Nanobody designs against adenylyl-sulfate kinase

The target is adenylyl-sulfate kinase from an uncultured Oscillibacter sp., possibly a single domain of it: MNPFVLCFTGISGSGKTTLANAVANRLEEKGIPLHVIDGDVLREDLGHLFGYTKEERKKQTQVVKVLAKYLTQHKVNVLVSIVAPYDDIRKSMRSFLGKDFYLVYVRCPYEVCEQRDVKGYYRLVKNQQIQNLNGANDPYEAPEDADMMVDTSVSSVEDCTAYILAFLRTHGFLE

The starting nanobody, numbered sequentially along its chain, is the first reference: DVQLVESGGGLVQPGGSLRLSCAASESNYISREAAWYRQGPGEQRELVAVIQRRDIPIYADSVKGRFTISRDNAKNMVYLLMSNLRPEDTAVYYCNRPFEKPWGQGTQVTVSS

A model of the two together, with the target as the first chain:
């Protein structure tokens, strides 16, 4: 049984972390070894080594893909939750991690994400207290090559999770 | 605005088969990705099957092995072949792109026990 890397990309407030954790919980119930790499948690664990410009996001992604590679070499499945706003970043991950890398685009309209504002980032951008929020004052390049797209503004977390689990099953990672 | 027309539904006995068809008014709307959903009596709409560009179709657990989604790009058509139908498959069936909002009228499938 080959391990997989499932990368959830989307703007802040899209539900990517919620979905990654929901999928992780369902995999844990099945006894499947996994690790979740959450972009915000990783930044904190790295002592905020990298910032939020395009070049610094590329550097953080280097760390993410190397960690994912090492985890999969030890038969641990990987769920990644990061904004990953630029197409070249996502393509770099896919090229590096190979055939068992899958990209999930977690689509959510900007206005819905802004109203959710779970982490307060959109309010801080409005008050000019932070910069480099992709989808707001920096671009988010919507993927056209994602392996899956889900939209948390259209469907419940449960329905999106069921779809992702069905995808994993179809590709031989689950029974 | 895109119009989605589902057809092929009807009344069948358990164990029977039906083939649903889906056409979109815009020529490329369902050519890369398409999905079938269903909504049973008193239930929320649920995803049944997805066909994406050059990838293995994805099926809900409840229909895997019994339903087959397929596509004819020359005709701009998507199909759902339903075999070994069960009463719980009774629903209005809809097609669209995955996770898109405008819905057609759907086509009723009724499996009488």
């Amino acid at each position: 049984m080959n391990p997989f890397v499932l990368c959830f990309t989307g703007i802040s407030g899209s539900g990517k972390t919620t979905l990654a954790n929901a999928v992780a919980n369902r995999l844990e119930e099945k006894g499947i070894p996994l690790h979740v790499i959450d972009g915000d948690v990783l930044r904190e664990d790295l002592g905020h080594l990298f910032g939020y410009t395009k070049e610094e996001r590329k550097k953080q992604t280097q760390v993410v893909k190397v960690l994912a590679k090492y985890l999969t070499q030890h038969k641990v499945n990987v769920l990644v939750s990061i904004v990953a706003p630029y197409d070249d970043i996502r393509k770099s991950m896919r090229s590096f991690l190979g055939k068992d890398f899958y990209l999930v685009y977690v689509r959510c309209p900007y206005e819905v994400c802004e109203q959710r504002d779970v982490k307060g980032y959109y309010r801080l951008v409005k008050n000019q207290q932070i910069q480099n929020l992709n989808g707001a004052n920096d671009p988010y390049e919507a993927p056209e090559d994602a392996d899956m797209m889900v939209d948390t503004s259209v469907s419940s977390v449960e329905d999106c999770t069921a779809y992702i689990l069905a995808f994993l099953r179809t590709h031989g990672f689950l029974e | 605005d895109v119009q989605l027309v589902e057809s092929g539904g009807g009344l069948v006995q358990p164990g029977g088969s039906l083939r649903l068809s889906c056409a979109a008014s815009e020529s490329n709307y369902i050519s890369r990705e398409a999905a079938w959903y269903r909504q049973g009596p008193g239930e929320q709409r649920e995803l049944v099957a997805v066909i994406q560009r050059r990838d293995i179709p994805i099926y809900a657990d409840s229909v895997k092995g019994r339903f087959t989604i397929s596509r004819d790009n020359a005709k701009n058509m998507v199909y759902l072949l339903m075999s070994n139908l069960r009463p719980e498959d009774t629903a209005v069936y809809y097609c669209n792109r995955p996770f898109e909002k405008p819905w057609g009228q759907g086509t009723q499938v009724t499996v009488s026990s």

All structures and outcomes here are predictions from a structural model and have not been verified by measurement.

1. F99H, in CDR3, is predicted to destabilize the complex. In the reference, F99 lies against target M149, V150, D151, S155 and Y163, and its backbone hydrogen-bonds to target R107. With the smaller, more polar histidine, the model cannot place the binder reliably, so the loss cannot be traced to a particular contact.

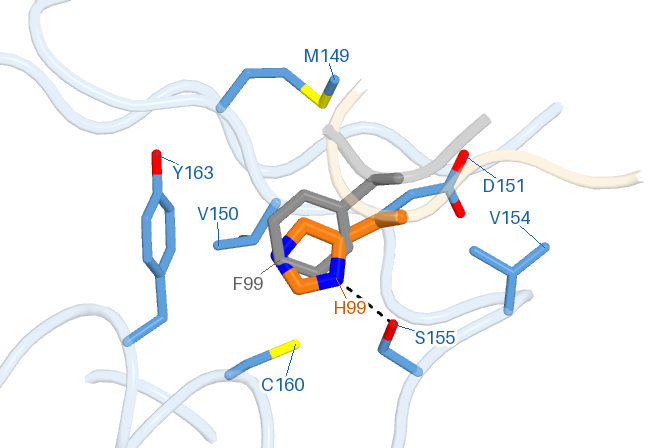
F99H among target M149, V150, D151, V154, S155, C160 and Y163, with the old side chain gray, the new one orange and target residues blue. In every panel, a dashed line is a polar contact in that particular model; the description keeps to bonds found in a majority of the models.

2. R32I, in CDR1, makes the design less likely to bind, by the model. R32 has no persistent contact with the target in this reference, yet the isoleucine design has no dependable binding position. The contacts do not explain the result.

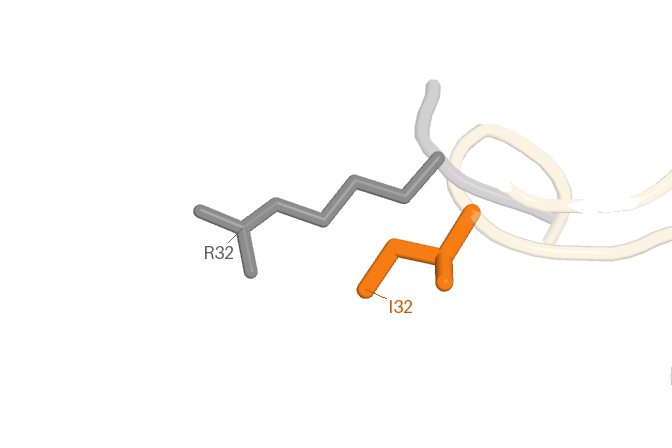
R32I, with no target residue near enough to be drawn.

3. V50T, in CDR2, is predicted to destabilize the complex. V50 rests against the ring of target Y163, whereas the threonine design's placement is uncertain. Threonine has nearly the shape of valine but trades a methyl for a hydroxyl, which may be a poorer neighbor for the ring.

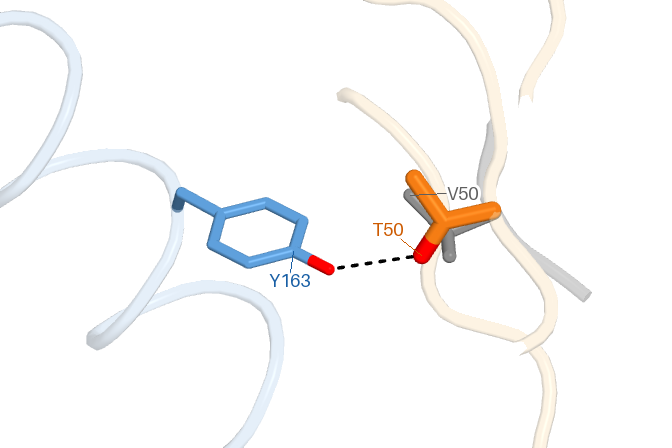
V50T beside target Y163.

4. Q52F, in CDR2, is predicted to stabilize the complex greatly. Q52 hydrogen-bonds to target Y163 and the backbone of target D147. F52 instead packs against Y163, F167, T170 and H171, a largely aromatic face of a target helix. The binder shifts: its L47 and V50 leave Y163, and its I58 leaves F167. Meanwhile binder E33 settles against target M148 and hydrogen-bonds to Y163 and the M149 backbone. The gain probably reflects both the buried ring and this new seating. Q52F is kept, and this design becomes the reference.

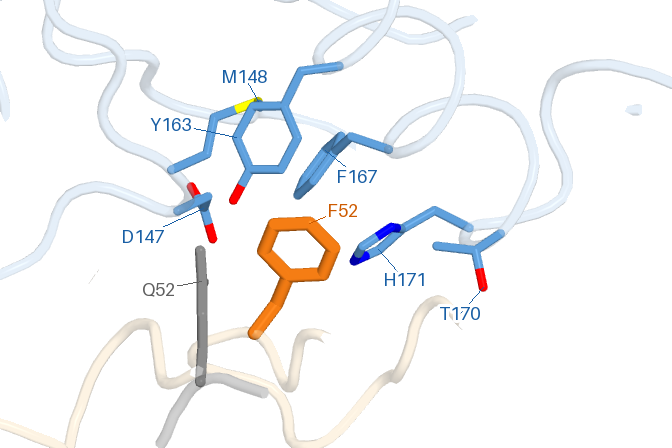
Q52F with target D147, M148, Y163, F167, T170 and H171.

5. F99H, now on the Q52F background, leaves the design less likely to bind, by the model. H99 retains the backbone bond to target R107 and the packing on target M149, V150, D151 and V154, and it hydrogen-bonds to target S155. It no longer reaches target C160 or Y163, and neighboring binder P98 also loses Y163. The new hydrogen bond apparently does not make up for what is lost.

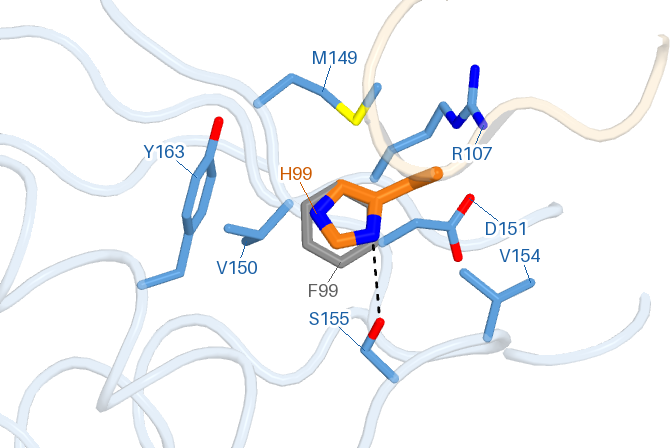
F99H with target R107, M149, V150, D151, V154, S155 and Y163.

6. I56A, in CDR2, is predicted to destabilize the complex severely. I56 covers target T170 and H171, which binder F52 also touches. The alanine design finds no well-defined position, plausibly because a lone methyl leaves this end of the helix uncovered.

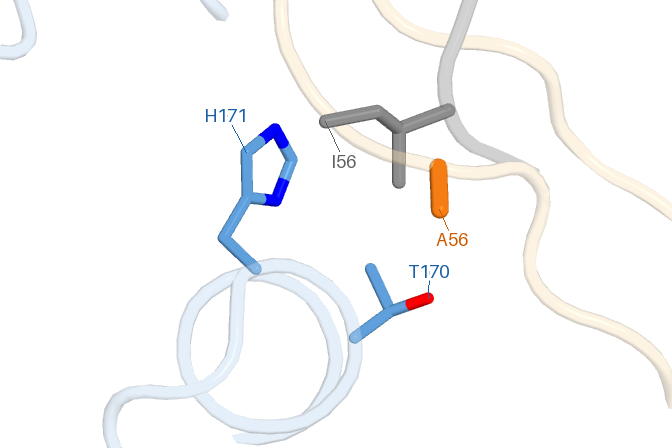
I56A, overlaid on the reference pose, near target T170 and H171.

7. With E33R, in CDR1, the design is far less likely to bind, by the model. E33's packing on target M148 and its hydrogen bonds to target Y163 and the M149 backbone give way to a bond from R33 to the target A146 backbone. Binder R32, R97 and E100 gain contacts with target D145, E144 and M149, respectively, but binder R54 loses its hold on target F101 and Y102. Arginine donates hydrogen bonds where glutamate accepts them, so it probably cannot support the same arrangement.

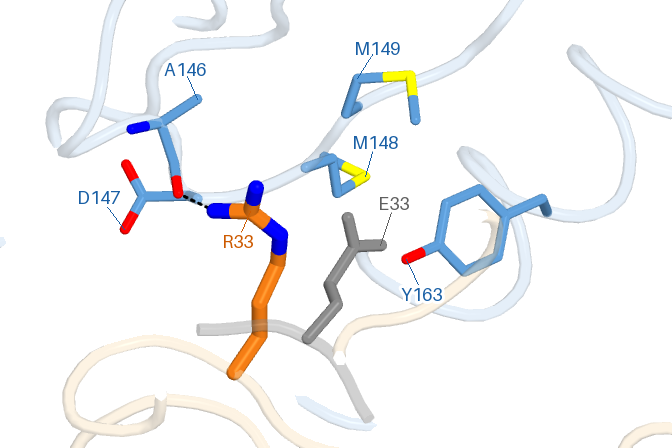
E33R with target A146, D147, M148, M149 and Y163.

8. R54I, in CDR2, is predicted to destabilize the complex strongly. Despite lying near the like charge of target R94, R54 forms a salt bridge with target D147, hydrogen-bonds to the backbone of target K99 and F101, and leans on target Y102. Isoleucine's side chain can make none of those polar interactions, and the model no longer settles on a pose.

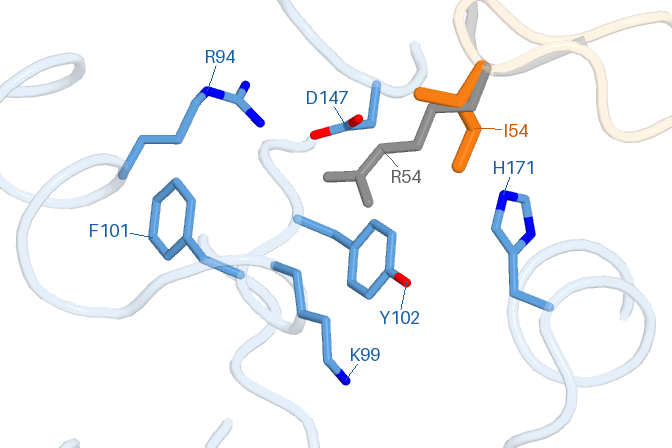
R54I, overlaid on the reference pose, with target R94, K99, F101, Y102, D147 and H171.

9. R54A also makes the design much less likely to bind, by the model. The same CDR2 salt bridge and hydrogen bonds become impossible, and the placement is again unreliable. Since small and bulky nonpolar residues both fare badly, the likely cause is the loss of arginine's reach and charged tip, more than crowding by isoleucine.

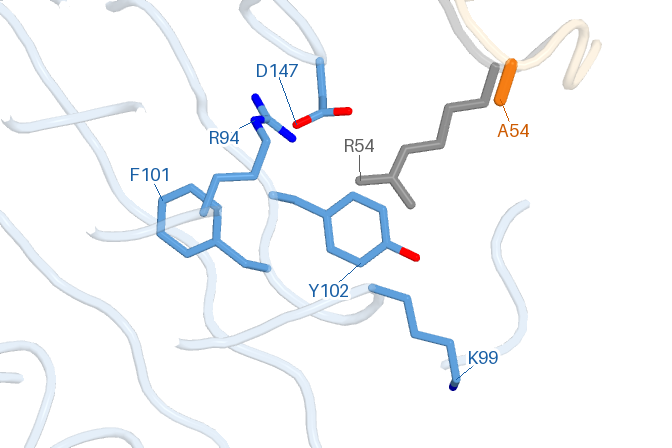
R54A, overlaid on the reference pose, with target R94, K99, F101, Y102 and D147.

10. For F52R, in CDR2, the model predicts a large destabilization of the complex. The ring that sits among target Y163, F167, T170 and H171 becomes a flexible, charged chain, and no clear binding position emerges. Together with the earlier glutamine, this suggests that the patch prefers a hydrophobic ring to a long polar side chain.

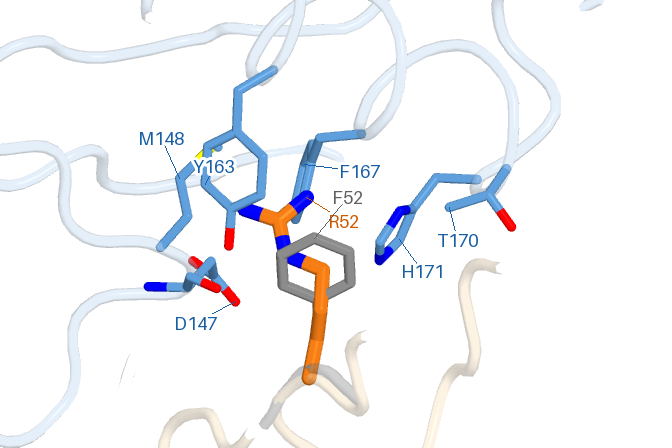
F52R, overlaid on the reference pose, with target D147, M148, Y163, F167, T170 and H171.

11. F99A, in CDR3, leaves the design far less likely to bind, by the model. F99 spans target M149, V150, D151, V154, S155, C160 and Y163, and without its ring the binder cannot be positioned with confidence. Alanine could in principle keep the backbone bond to target R107, so the missing side-chain bulk is the likelier cause.

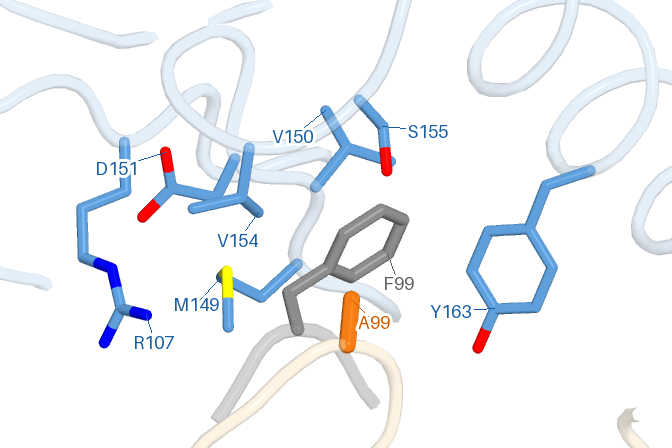
F99A, overlaid on the reference pose, with target R107, M149, V150, D151, V154, S155 and Y163.

12. I58L, in CDR2, is predicted to stabilize the complex substantially. Isoleucine and leucine both pack against target A166 and T170, so the contacts do not account for the gain. Leucine branches farther from the backbone and may fit the helix surface more comfortably. The Q52F+I58L design becomes the reference.

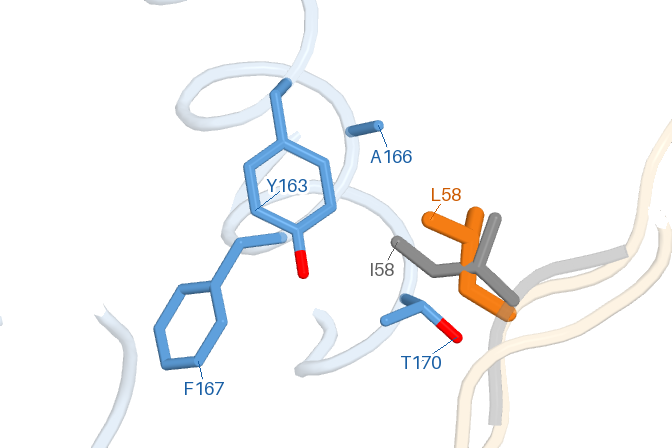
I58L beside target Y163, A166, F167 and T170.

13. E100L, in CDR3, makes the design less likely to bind, by the model. E100 forms a salt bridge with target R107, while L100 only packs against R107 and target M149. The added nonpolar contact seems to be worth less than the charge pair.

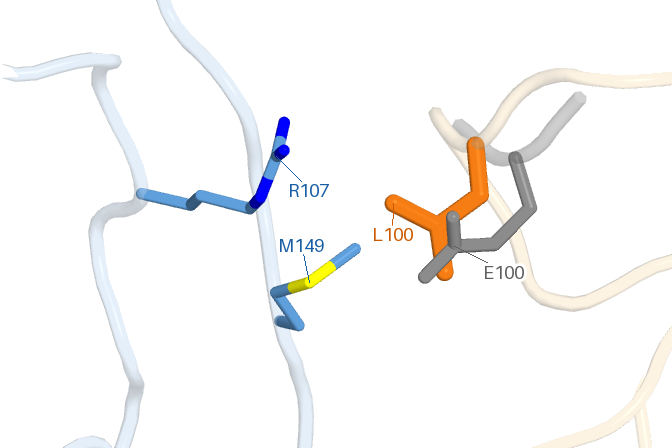
E100L with target R107 and M149.

14. F99Q, in CDR3, is predicted to leave the stability of the complex about unchanged. Q99 packs only on target V150 and D151, and a hydrogen bond to the D151 backbone appears while the one to target R107 disappears. That bond may offset the lost packing. An aromatic ring is therefore not essential in the model, though the contacts do not fully explain why glutamine is tolerated when histidine is not. The reference keeps F99.

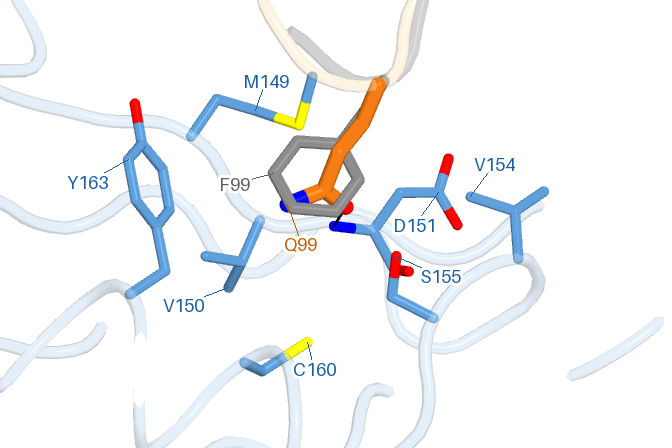
F99Q with target M149, V150, D151, V154, S155, C160 and Y163.

15. E33V, in CDR1, is predicted to destabilize the complex. Valine only grazes target A146 and D147, giving up glutamate's contacts with target M148, M149 and Y163. Binder E100 gains contact with M149, but binder R53 leaves target D145 and binder R54 loses its bond to the target F101 backbone. As with arginine here, removing the carboxylate appears to unsettle CDR2 as well.

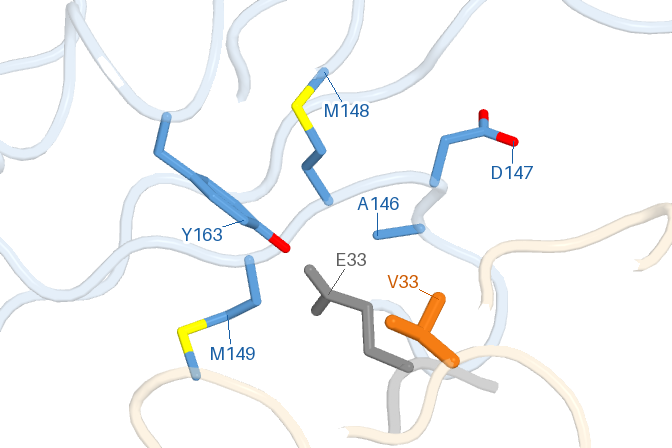
E33V with target A146, D147, M148, M149 and Y163.

16. With P57L, in CDR2, the design is less likely to bind, by the model. The backbone hydrogen bond to target T170 survives, but binder F52 loses contact with T170, binder F99 loses target D151, and binder R97 approaches the like charge of target R107. Proline's rigidity may help to hold the surrounding residues in register.

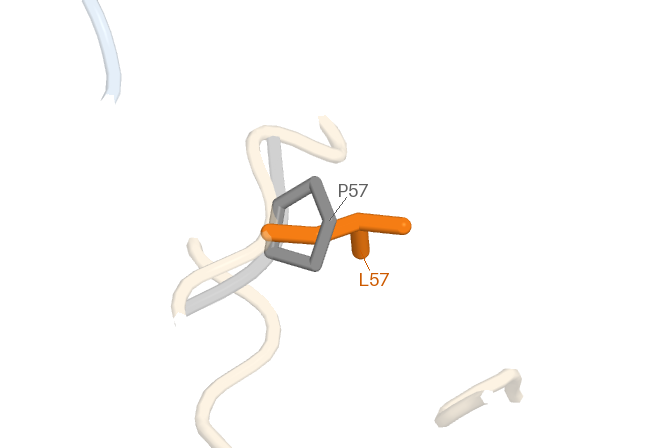
P57L, with no target residue close enough to be drawn.

17. P98N, in CDR3, is predicted to destabilize the complex sharply. P98 packs against target Y163, whereas N98 touches target M149 and hydrogen-bonds to its backbone. Binder F99 then loses target M149 and V150, and binder R53 loses target D145. Proline probably supplies both a nonpolar surface for the tyrosine and a loop shape that presents F99.

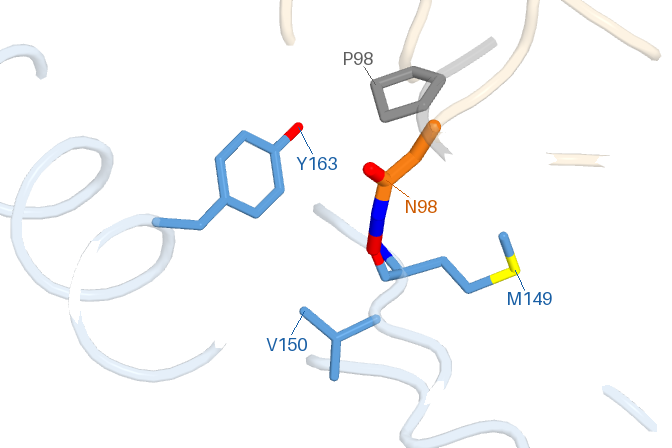
P98N with target M149, V150 and Y163.

The best design carries Q52F+I58L. It is far more likely to bind than the starting nanobody, by the model, and its interface is predicted with confidence.

Final sequence: DVQLVESGGGLVQPGGSLRLSCAASESNYISREAAWYRQGPGEQRELVAVIFRRDIPLYADSVKGRFTISRDNAKNMVYLLMSNLRPEDTAVYYCNRPFEKPWGQGTQVTVSS

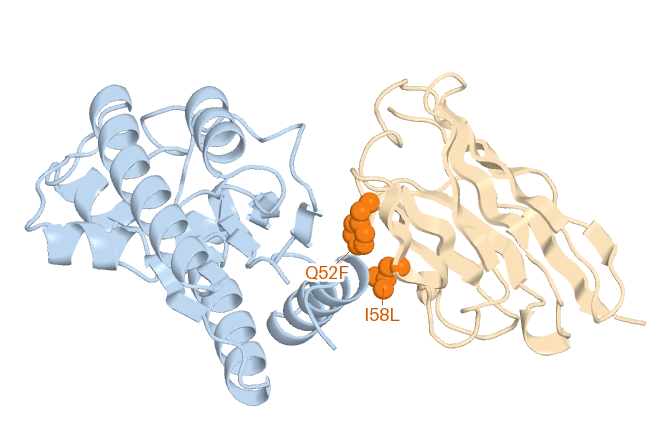
The final complex, with the target pale blue, the binder pale orange and the side chains that differ from the start shown as orange spheres.

The predictions favor a binder that covers the target helix from Y163 to H171 with nonpolar side chains: an aromatic ring at binder position 52, a bulky aliphatic residue at 56, and leucine over isoleucine at 58. Beside the target strand from M149 to D151, binder position 99 does best with phenylalanine or glutamine. Prolines are preferred at binder positions 57 and 98, probably in part for loop shape.

Around this core, the predictions favor specific polar partners. Binder E33 bonds to target Y163 and the M149 backbone, binder R54 reaches target D147 and the K99 and F101 backbone, and binder E100 pairs with target R107. Binder R32 also pairs with target E144 in the final model, although it was varied only in the starting design. The changes to avoid, by the model, are nonpolar replacements for these charged residues, a charge reversal at 33, a long polar side chain at 52, alanine at 56 or 99, and histidine at 99.